Biochemist: Which surface of the target, an ATP-binding protein from Pseudonocardia, does this nanobody cover?

Structural biologist: A patch built from several helices and a glycine-rich loop. It mixes greasy leucines and methionines with arginines and a few acidic residues. Bear in mind that the structures and the changes in binding are all computed; nobody has measured them.

Biochemist: Here are the two chains, each numbered straight along its sequence rather than by an antibody scheme.

Target: MNDGRTLSHGGTPRLRLRHRADPVELGRIRRHIAGWARRSGVPEDVTMDLQLAVGEAVANGVEHAYGSGGAGTVEVDVAVRDEPPVAVVVRVTDHGTWRTAPAATGYRGRGLLMIERLAQQVRVLPSSGGTEVCFEIRYPG

Starting nanobody: QVQLVESGGGLVQAGGSLRLSCAASGSISGALKLGWYRQAPGKQRELVAAILLSRPPLYADSVKGRFTLSRDNAKNTVYLQMNSLKPEDTAVYYCNVELDGDYWGQGTQVTVSS

Predicted starting complex, target first:
């Protein structure tokens, strides 16, 4: 298994991370994302925005799993889209237990403010099995 | 390994002002995010304001124009100037710094009486 990086010669760079839904993992997730982004040629300002937006999405997933004793996982999928509009495309998925199926407005750890200010195409797809937050950070290609 | 100590909270009448301080035990000059969250009783925690390394400062719409976030790197301190306070601003305010990890203070209570 690679260090969370797919070695692709003809494909776009991708990374998938899977961590416990635990606040102590935020630093590890951000470090992996930053390393991957830099190796993938993502500009530094975008790499910083990516870390911030992913951090908020993961924190929301951790807080979503809270009331059930904190059991659960969070997955972070990132990829570079190198065709216009050039972007880093992100999906953060939590697999926590939810007491009732949430409406989008009912799923709030820290809110979506940070993500919405840094990213585009923000979507939240709540379900009884978990929640998925998708977004992209576009930058000049 | 970084400790954050908030101060400056208290009781104030509506329309008044408070200045919150967050002193860090180490350098904050390279932090990805420096800011404040708040949590009112029975409500979810929300972002109030943040200084971002690569972006202009971010403010929640509910505080924009009334609150000003600033920093003093020499003192490793983040400030939140809160003017024109409203009862809706009553909450515990938490300092947050993202450096090599995610660090939080213990919180300081702000109570705005009508």
């Amino acid at each position: 298994m690679n260090d969370g990086r797919t070695l692709s010669h003809g494909g776009t760079p991708r990374l998938r991370l899977r961590h416990r839904a635990d606040p102590v993992e935020l630093g590890r997730i951000r470090r992996h994302i930053a390393g991957w982004a830099r190796r993938s040629g993502v500009p530094e300002d975008v790499t910083m925005d990516l870390q911030l937006a992913v951090g908020e999405a993961v924190a929301n997933g951790v807080e979503h799993a809270y009331g059930s004793g904190g059991a659960g996982t969070v997955e972070v999928d990132v990829a570079v889209r190198d065709e216009p509009p050039v972007a880093v495309v992100v999906r953060v998925t939590d697999h926590g237990t939810w007491r009732t199926a949430p409406a989008a407005t009912g799923y709030r750890g820290r809110g979506l403010l940070m993500i919405e200010r840094l990213a585009q195409q923000v979507r939240v797809l709540p379900s009884s099995g978990g929640t998925e937050v998708c977004f992209e950070i576009r930058y000049p290609g | 390994q970084v400790q954050l100590v908030e101060s400056g909270g208290g009781l104030v009448q509506a329309g008044g002002s408070l200045r919150l301080s967050c002193a860090a035990s180490g350098s904050i000059s390279g932090a990805l995010k420096l800011g404040w969250y708040r949590q009112a009783p029975g409500k979810q925690r929300e972002l109030v304001a943040a200084i971002l390394l690569s972006r202009p400062p971010l403010y929640a719409d509910s505080v924009k124009g009334r609150f000003t976030l600033s920093r003093d790197n020499a003192k490793n301190t983040v400030y939140l100037q809160m003017n024109s306070l409203k009862p809706e601003d009553t909450a515990v305010y938490y300092c947050n710094v993202e450096l090599d990890g995610d660090y939080w203070g213990q919180g300081t209570q702000v109570t705005v009486s009508s």

The starting nanobody is the first parent, and a mutation joins the parent only if it is predicted to improve binding. The first step is L32S, in CDR1, trading a greasy side chain for a small polar one. What happens?

Structural biologist: L32S is predicted to impair binding strongly, so the parent stays. The binder's Leu32 sits against Met48, Gln51 and Leu52 of the target. With serine, the model finds no dependable placement, so there are no new contacts to read. Probably serine is too small and polar to replace that greasy contact.

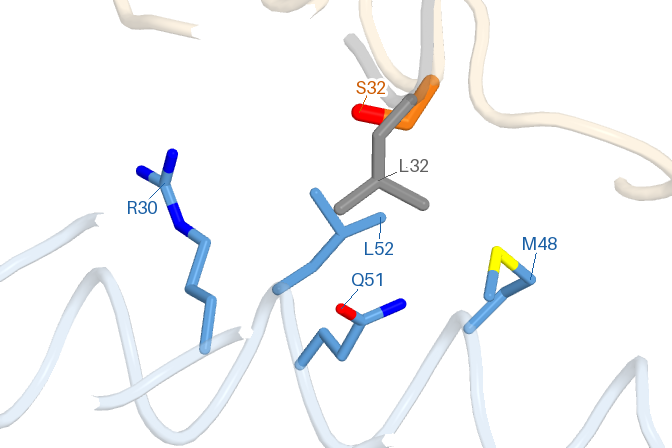
L32S in CDR1, with the old side chain in gray, the new one in orange and target residues Arg30, Met48, Gln51 and Leu52 in blue. Each close-up shows one of several predicted models, with close polar atoms joined by dashes; only those that persist from model to model count as bonds in the text.

Biochemist: Now D102V, in CDR3: an acid becomes a greasy residue.

Structural biologist: This mutation is predicted to impair binding, and the parent is kept. Asp102 rests against target Leu26, whereas Val102 only grazes it. Elsewhere, the binder's Arg55 loses its contact with target Asp49. One plausible reason is charge: target Arg30 and Arg110 lie nearby, and valine offers them none.

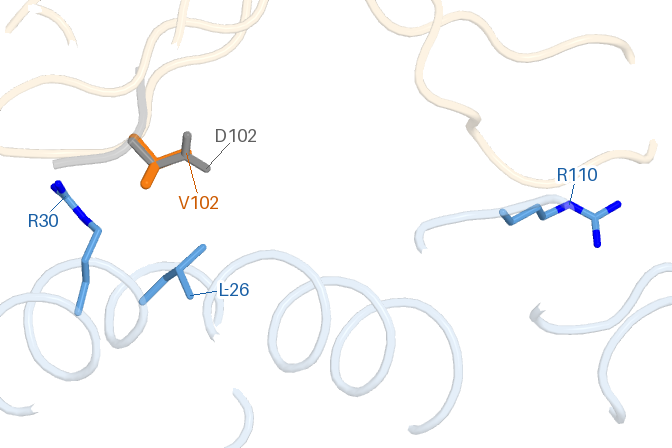
D102V in CDR3, shown with target residues Leu26, Arg30 and Arg110.

Biochemist: The following step is L52E, in CDR2. Leucine gives way to a charged glutamate.

Structural biologist: Binding is predicted to be strongly impaired, so L52E is dropped. In the parent, the binder's Leu52 contacts Leu52 and Met114 of the target. The glutamate variant has no trustworthy pose. A likely cause is the cost of burying a negative charge against greasy neighbors.

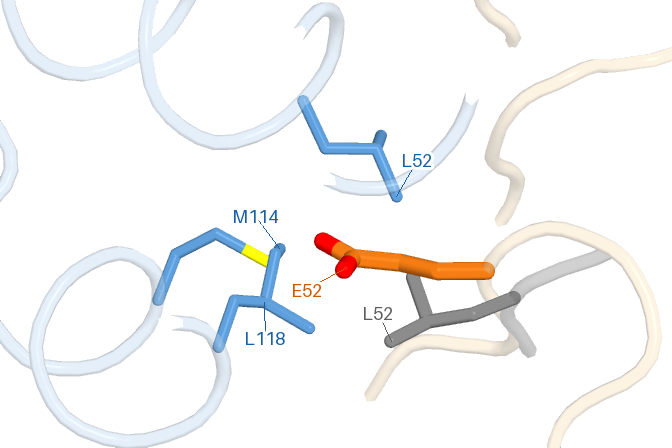
L52E in CDR2, laid onto the earlier design's pose, with target residues Leu52, Met114 and Leu118.

Biochemist: D100Y puts a large aromatic ring in CDR3 in place of an acid. How does it fare?

Structural biologist: It is predicted to impair binding by a wide margin, and the parent is unchanged. Asp100 makes only marginal contact with target Arg30 and Arg31, and the tyrosine version cannot be placed with confidence. Losing a negative charge beside two arginines may contribute, but such slight contacts don't explain so large a drop.

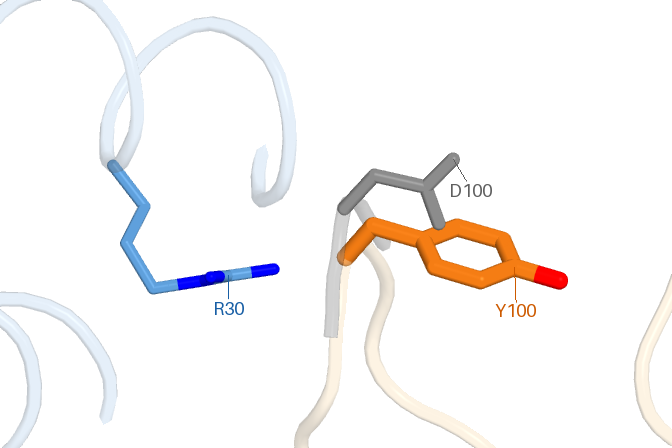
D100Y in CDR3, shown with target residue Arg30.

Biochemist: Back in CDR2, L58E again swaps leucine for glutamate.

Structural biologist: The mutation is predicted to impair binding severely, so Leu58 remains. It lies against Leu113, Met114 and Arg117 of the target; for Glu58, the model gives no reliable position. Although Arg117 could attract an acid, the greasy pair beside it probably suits one poorly.

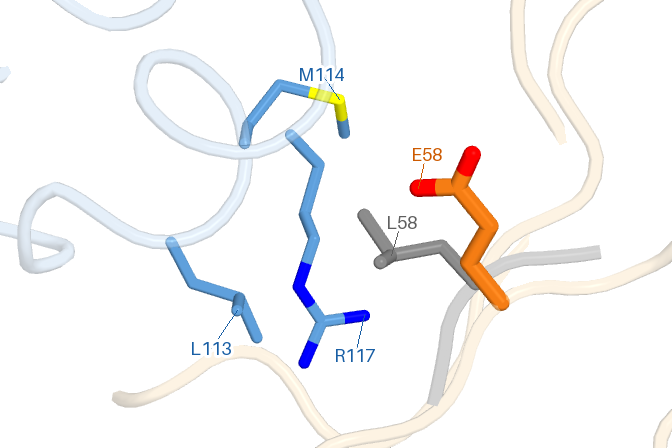
L58E in CDR2, laid onto the earlier design's pose, with target residues Leu113, Met114 and Arg117.

Biochemist: Then S54G, also in CDR2, removes a small polar side chain.

Structural biologist: S54G is predicted to impair binding and is not kept. Ser54 touches target Met48 and hydrogen-bonds to Asp49; Gly54 has no lasting contact. The backbone of the binder's Pro56 gains a hydrogen bond to target Arg117, while Arg55 loses its packing against Asp49. The missing serine hydrogen bond is a reasonable explanation.

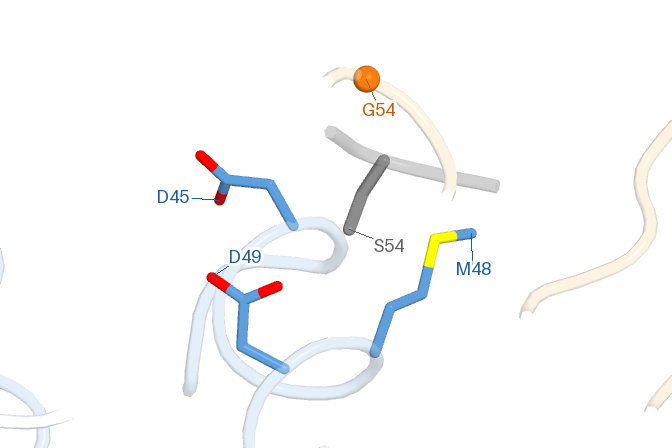
S54G in CDR2, shown with target residues Asp45, Met48 and Asp49.

Biochemist: D100T returns to CDR3, replacing the acid with a small, uncharged polar residue.

Structural biologist: Here too, binding is predicted to be greatly impaired, and Asp100 stays. Its light touch on target Arg30 and Arg31 gives way to a model without a credible pose. The lost charge may matter, but the old contacts are too weak to account for the size of the effect.

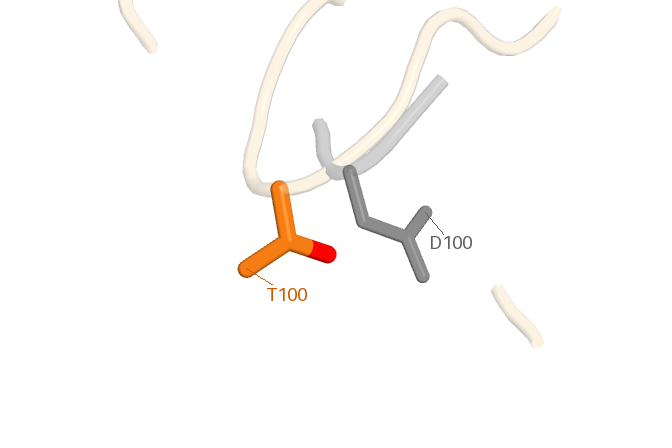
D100T in CDR3, with no target residue close enough to be drawn.

Biochemist: Beside it, G101R introduces a long, positively charged side chain.

Structural biologist: G101R is predicted to leave binding about the same, so it isn't adopted. Gly101 barely reaches target Arg30, and Arg101 makes an equally faint contact with Val24. The binder's Arg55 no longer packs against target Asp49. With so little contact before or after, this position seems to contribute little directly.

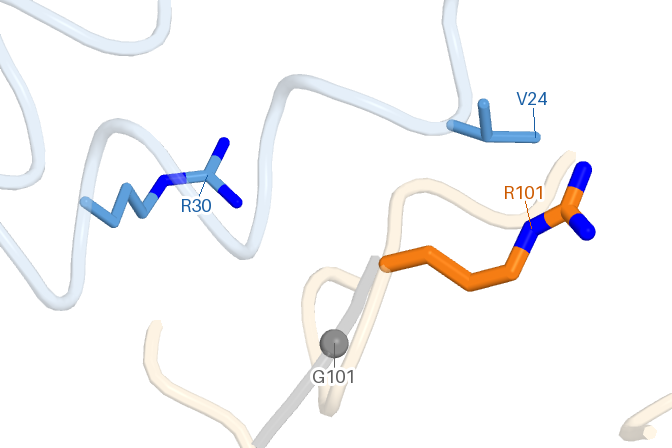
G101R in CDR3, shown with target residues Val24 and Arg30.

Biochemist: L58I revisits CDR2 with a greasy residue of the same size but a different shape.

Structural biologist: This one is predicted to improve binding, and Ile58 enters the parent. Both side chains contact the same three target residues, Leu113, Met114 and Arg117. Isoleucine's branching may fit there better, but the contacts themselves don't show why it gains.

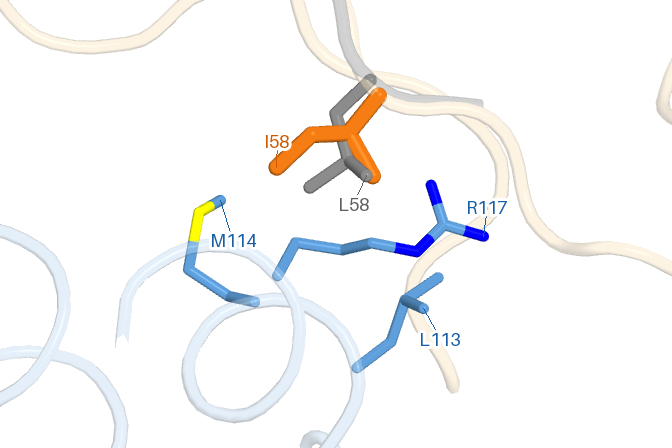
L58I in CDR2, shown with target residues Leu113, Met114 and Arg117.

Biochemist: On the L58I parent, K33A cuts a long, charged CDR1 side chain down to a methyl group.

Structural biologist: K33A is predicted to improve binding, so the parent now carries L58I + K33A. Lys33 has a salt bridge with target Glu56 and packs on Met114, but also sits near the like-charged Arg110. Ala33 only skims Leu52 and Met114. Meanwhile, the binder's Glu98 gains a salt bridge with Arg110, and Gln44 a hydrogen bond to the backbone of Gly109. Relief from the repulsion at Arg110 may outweigh the lost salt bridge.

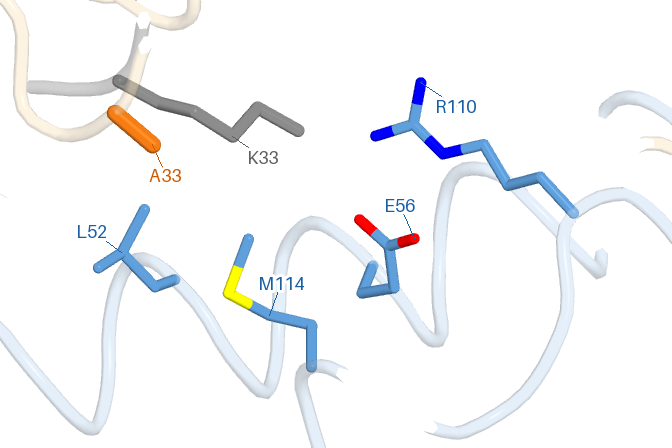
K33A in CDR1, shown with target residues Leu52, Glu56, Arg110 and Met114.

Biochemist: E98Q, in CDR3, keeps much the same size but removes the negative charge.

Structural biologist: It is predicted to improve binding, and the parent becomes L58I + K33A + E98Q. Glu98 forms salt bridges with target Arg30 and Arg110, yet lies close to the like-charged Glu56. Gln98 keeps a hydrogen bond to Arg30 and its packing on Leu52. Perhaps ending the repulsion from Glu56 is worth more than the two salt bridges.

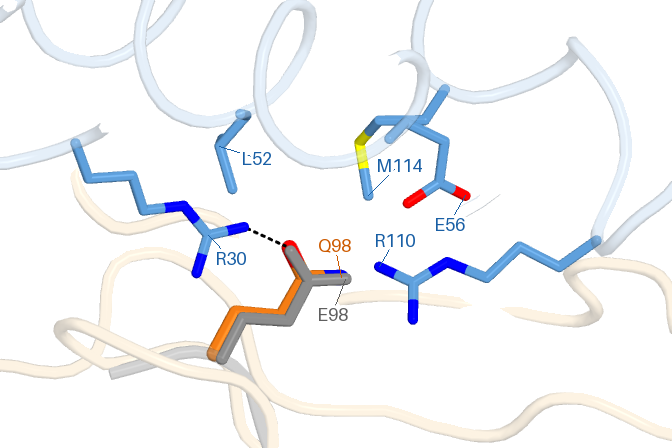
E98Q in CDR3, shown with target residues Arg30, Leu52, Glu56, Arg110 and Met114.

Biochemist: In this parent, D100S tries a small polar residue at position 100.

Structural biologist: Predicted binding hardly changes, so Asp100 is retained. In this parent it forms a salt bridge with target Arg31, plus a backbone hydrogen bond to Arg30. Ser100 keeps the backbone bond, and its side chain hydrogen-bonds to Arg31 and the backbone of Gly27. Those new bonds may compensate for the lost charge.

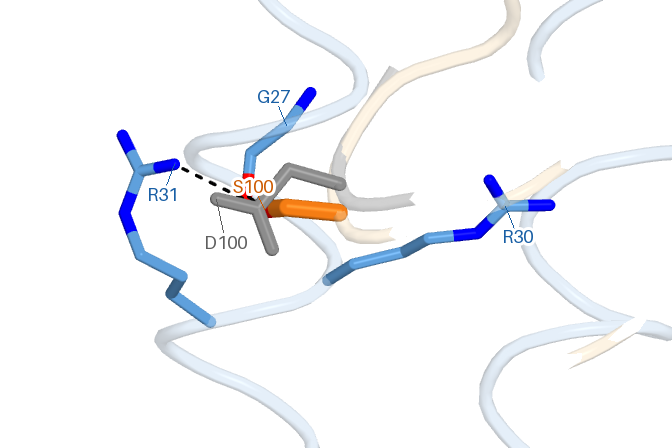
D100S in CDR3, shown with target residues Gly27, Arg30 and Arg31.

Biochemist: A50G, in CDR2, takes away a single methyl group.

Structural biologist: Despite its small size, A50G is predicted to impair binding heavily, and it is rejected. Ala50 only brushes target Met114, and Gly50 has no steady contact. Around it, the binder's Arg55 trades its salt bridge with Asp45 for contacts with Leu118, while Ser54 gains a hydrogen bond to Asp49. Glycine's extra flexibility could disturb the loop, but the contacts don't explain the scale of the loss.

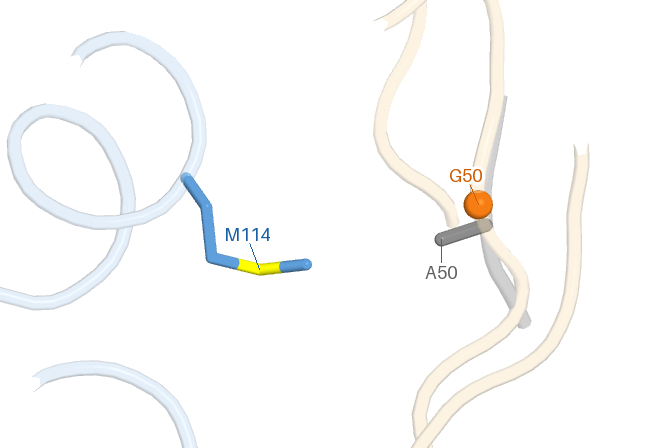
A50G in CDR2, shown with target residue Met114.

Biochemist: With D100I, position 100 receives a greasy side chain.

Structural biologist: D100I is predicted to impair binding, so the aspartate stays. Ile100 packs on target Gly27 and Arg31 and preserves the backbone hydrogen bond to Arg30, but the salt bridge with Arg31 is gone. The binder's Arg55 also stops packing on Asp45. Greasy contact is probably a poor substitute for charge beside an arginine.

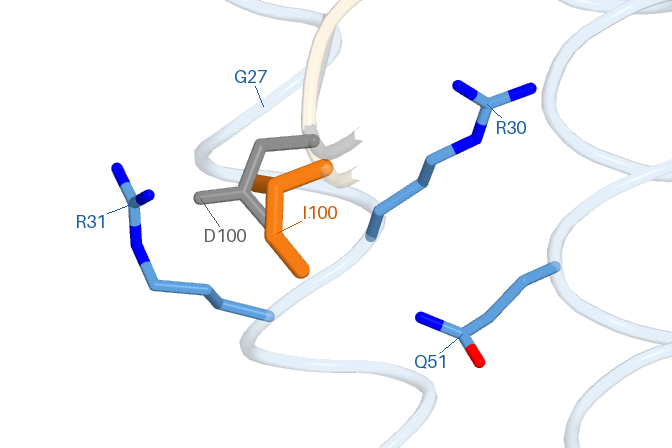
D100I in CDR3, shown with target residues Gly27, Arg30, Arg31 and Gln51.

Biochemist: Y59E, at the end of CDR2, replaces an aromatic ring with an acid.

Structural biologist: The prediction is essentially no change in binding, and Tyr59 is kept. Both residues make the same backbone hydrogen bond to target Arg117, and the binder's Gln44 newly packs on Arg108. Since the contact at 59 comes from the backbone, the side chain's identity plausibly matters little.

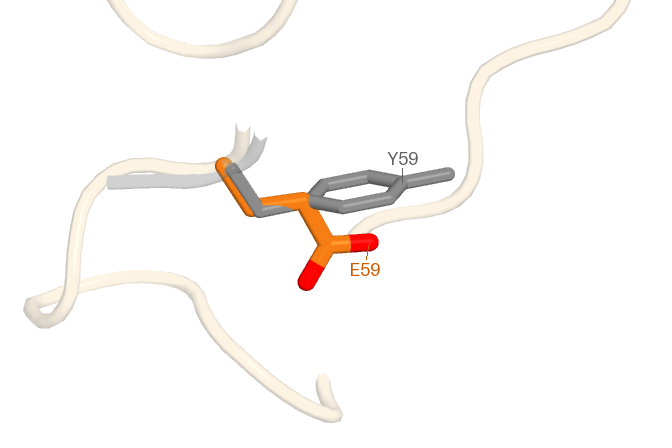
Y59E in CDR2, with no target residue close enough to be drawn.

Biochemist: L52V, in CDR2, keeps a greasy side chain but shortens it.

Structural biologist: Binding is predicted to be strongly impaired, so the parent keeps Leu52. That leucine packs on target Met114, whereas Val52 shifts to the target's own Leu52. The binder's Leu32 loses Met48, and Arg55 loses both packing and a salt bridge with Asp45. Valine may be too short to hold the contact with Met114.

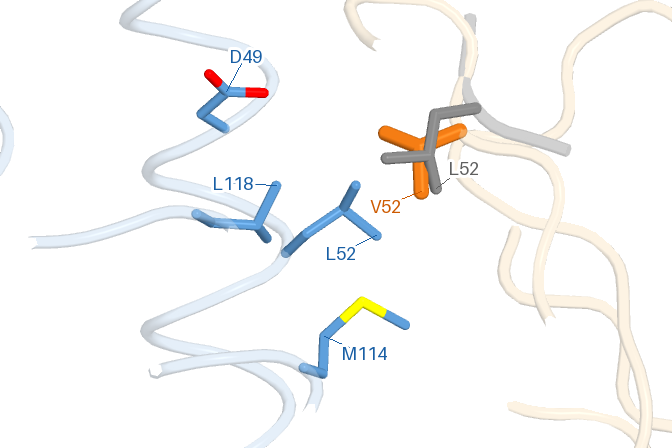
L52V in CDR2, shown with target residues Asp49, Leu52, Met114 and Leu118.

Biochemist: Which design stands at the end?

Structural biologist: The parent with L58I + K33A + E98Q, predicted to bind far better than the starting nanobody.

Final nanobody: QVQLVESGGGLVQAGGSLRLSCAASGSISGALALGWYRQAPGKQRELVAAILLSRPPIYADSVKGRFTLSRDNAKNTVYLQMNSLKPEDTAVYYCNVQLDGDYWGQGTQVTVSS

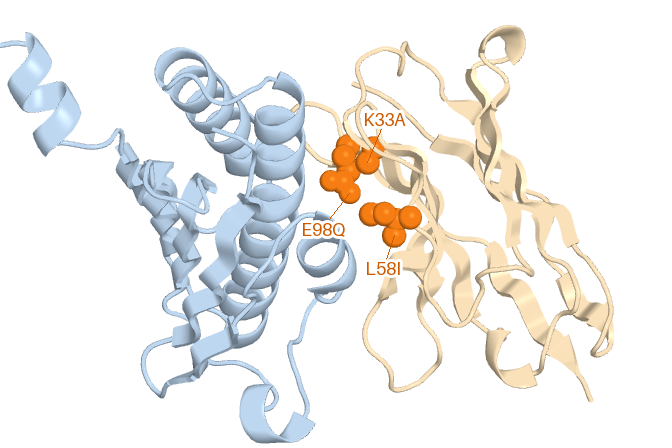
The whole final complex, with the target in pale blue, the binder in pale orange and the side chains that differ from the start as orange spheres.

Biochemist: So what does this target want from a binder?

Structural biologist: The predictions favor greasy side chains at binder positions 32, 52 and 58, facing the target's leucines and methionines. Leucine does best of those tried at 52, and isoleucine at 58. Glutamate at 52 or 58, or serine at 32, is best avoided. In CDR2, alanine at 50 and serine at 54 are both favored over glycine.

Biochemist: And the charged positions?

Structural biologist: Aspartate is favored over valine at 102. At 100, aspartate or serine looks suitable in the later parent, while isoleucine does not; tyrosine and threonine fare badly in the starting design, and why threonine differs so much from serine is unclear. Alanine at 33 and, once that is in place, glutamine at 98 suggest that a salt bridge isn't worth having if it brings like charges together. Positions 59 and 101 appear tolerant of the one change tried at each. Arg55 and Asp61 form salt bridges with target acids and Arg117, respectively, but neither was mutated, so their importance remains untested.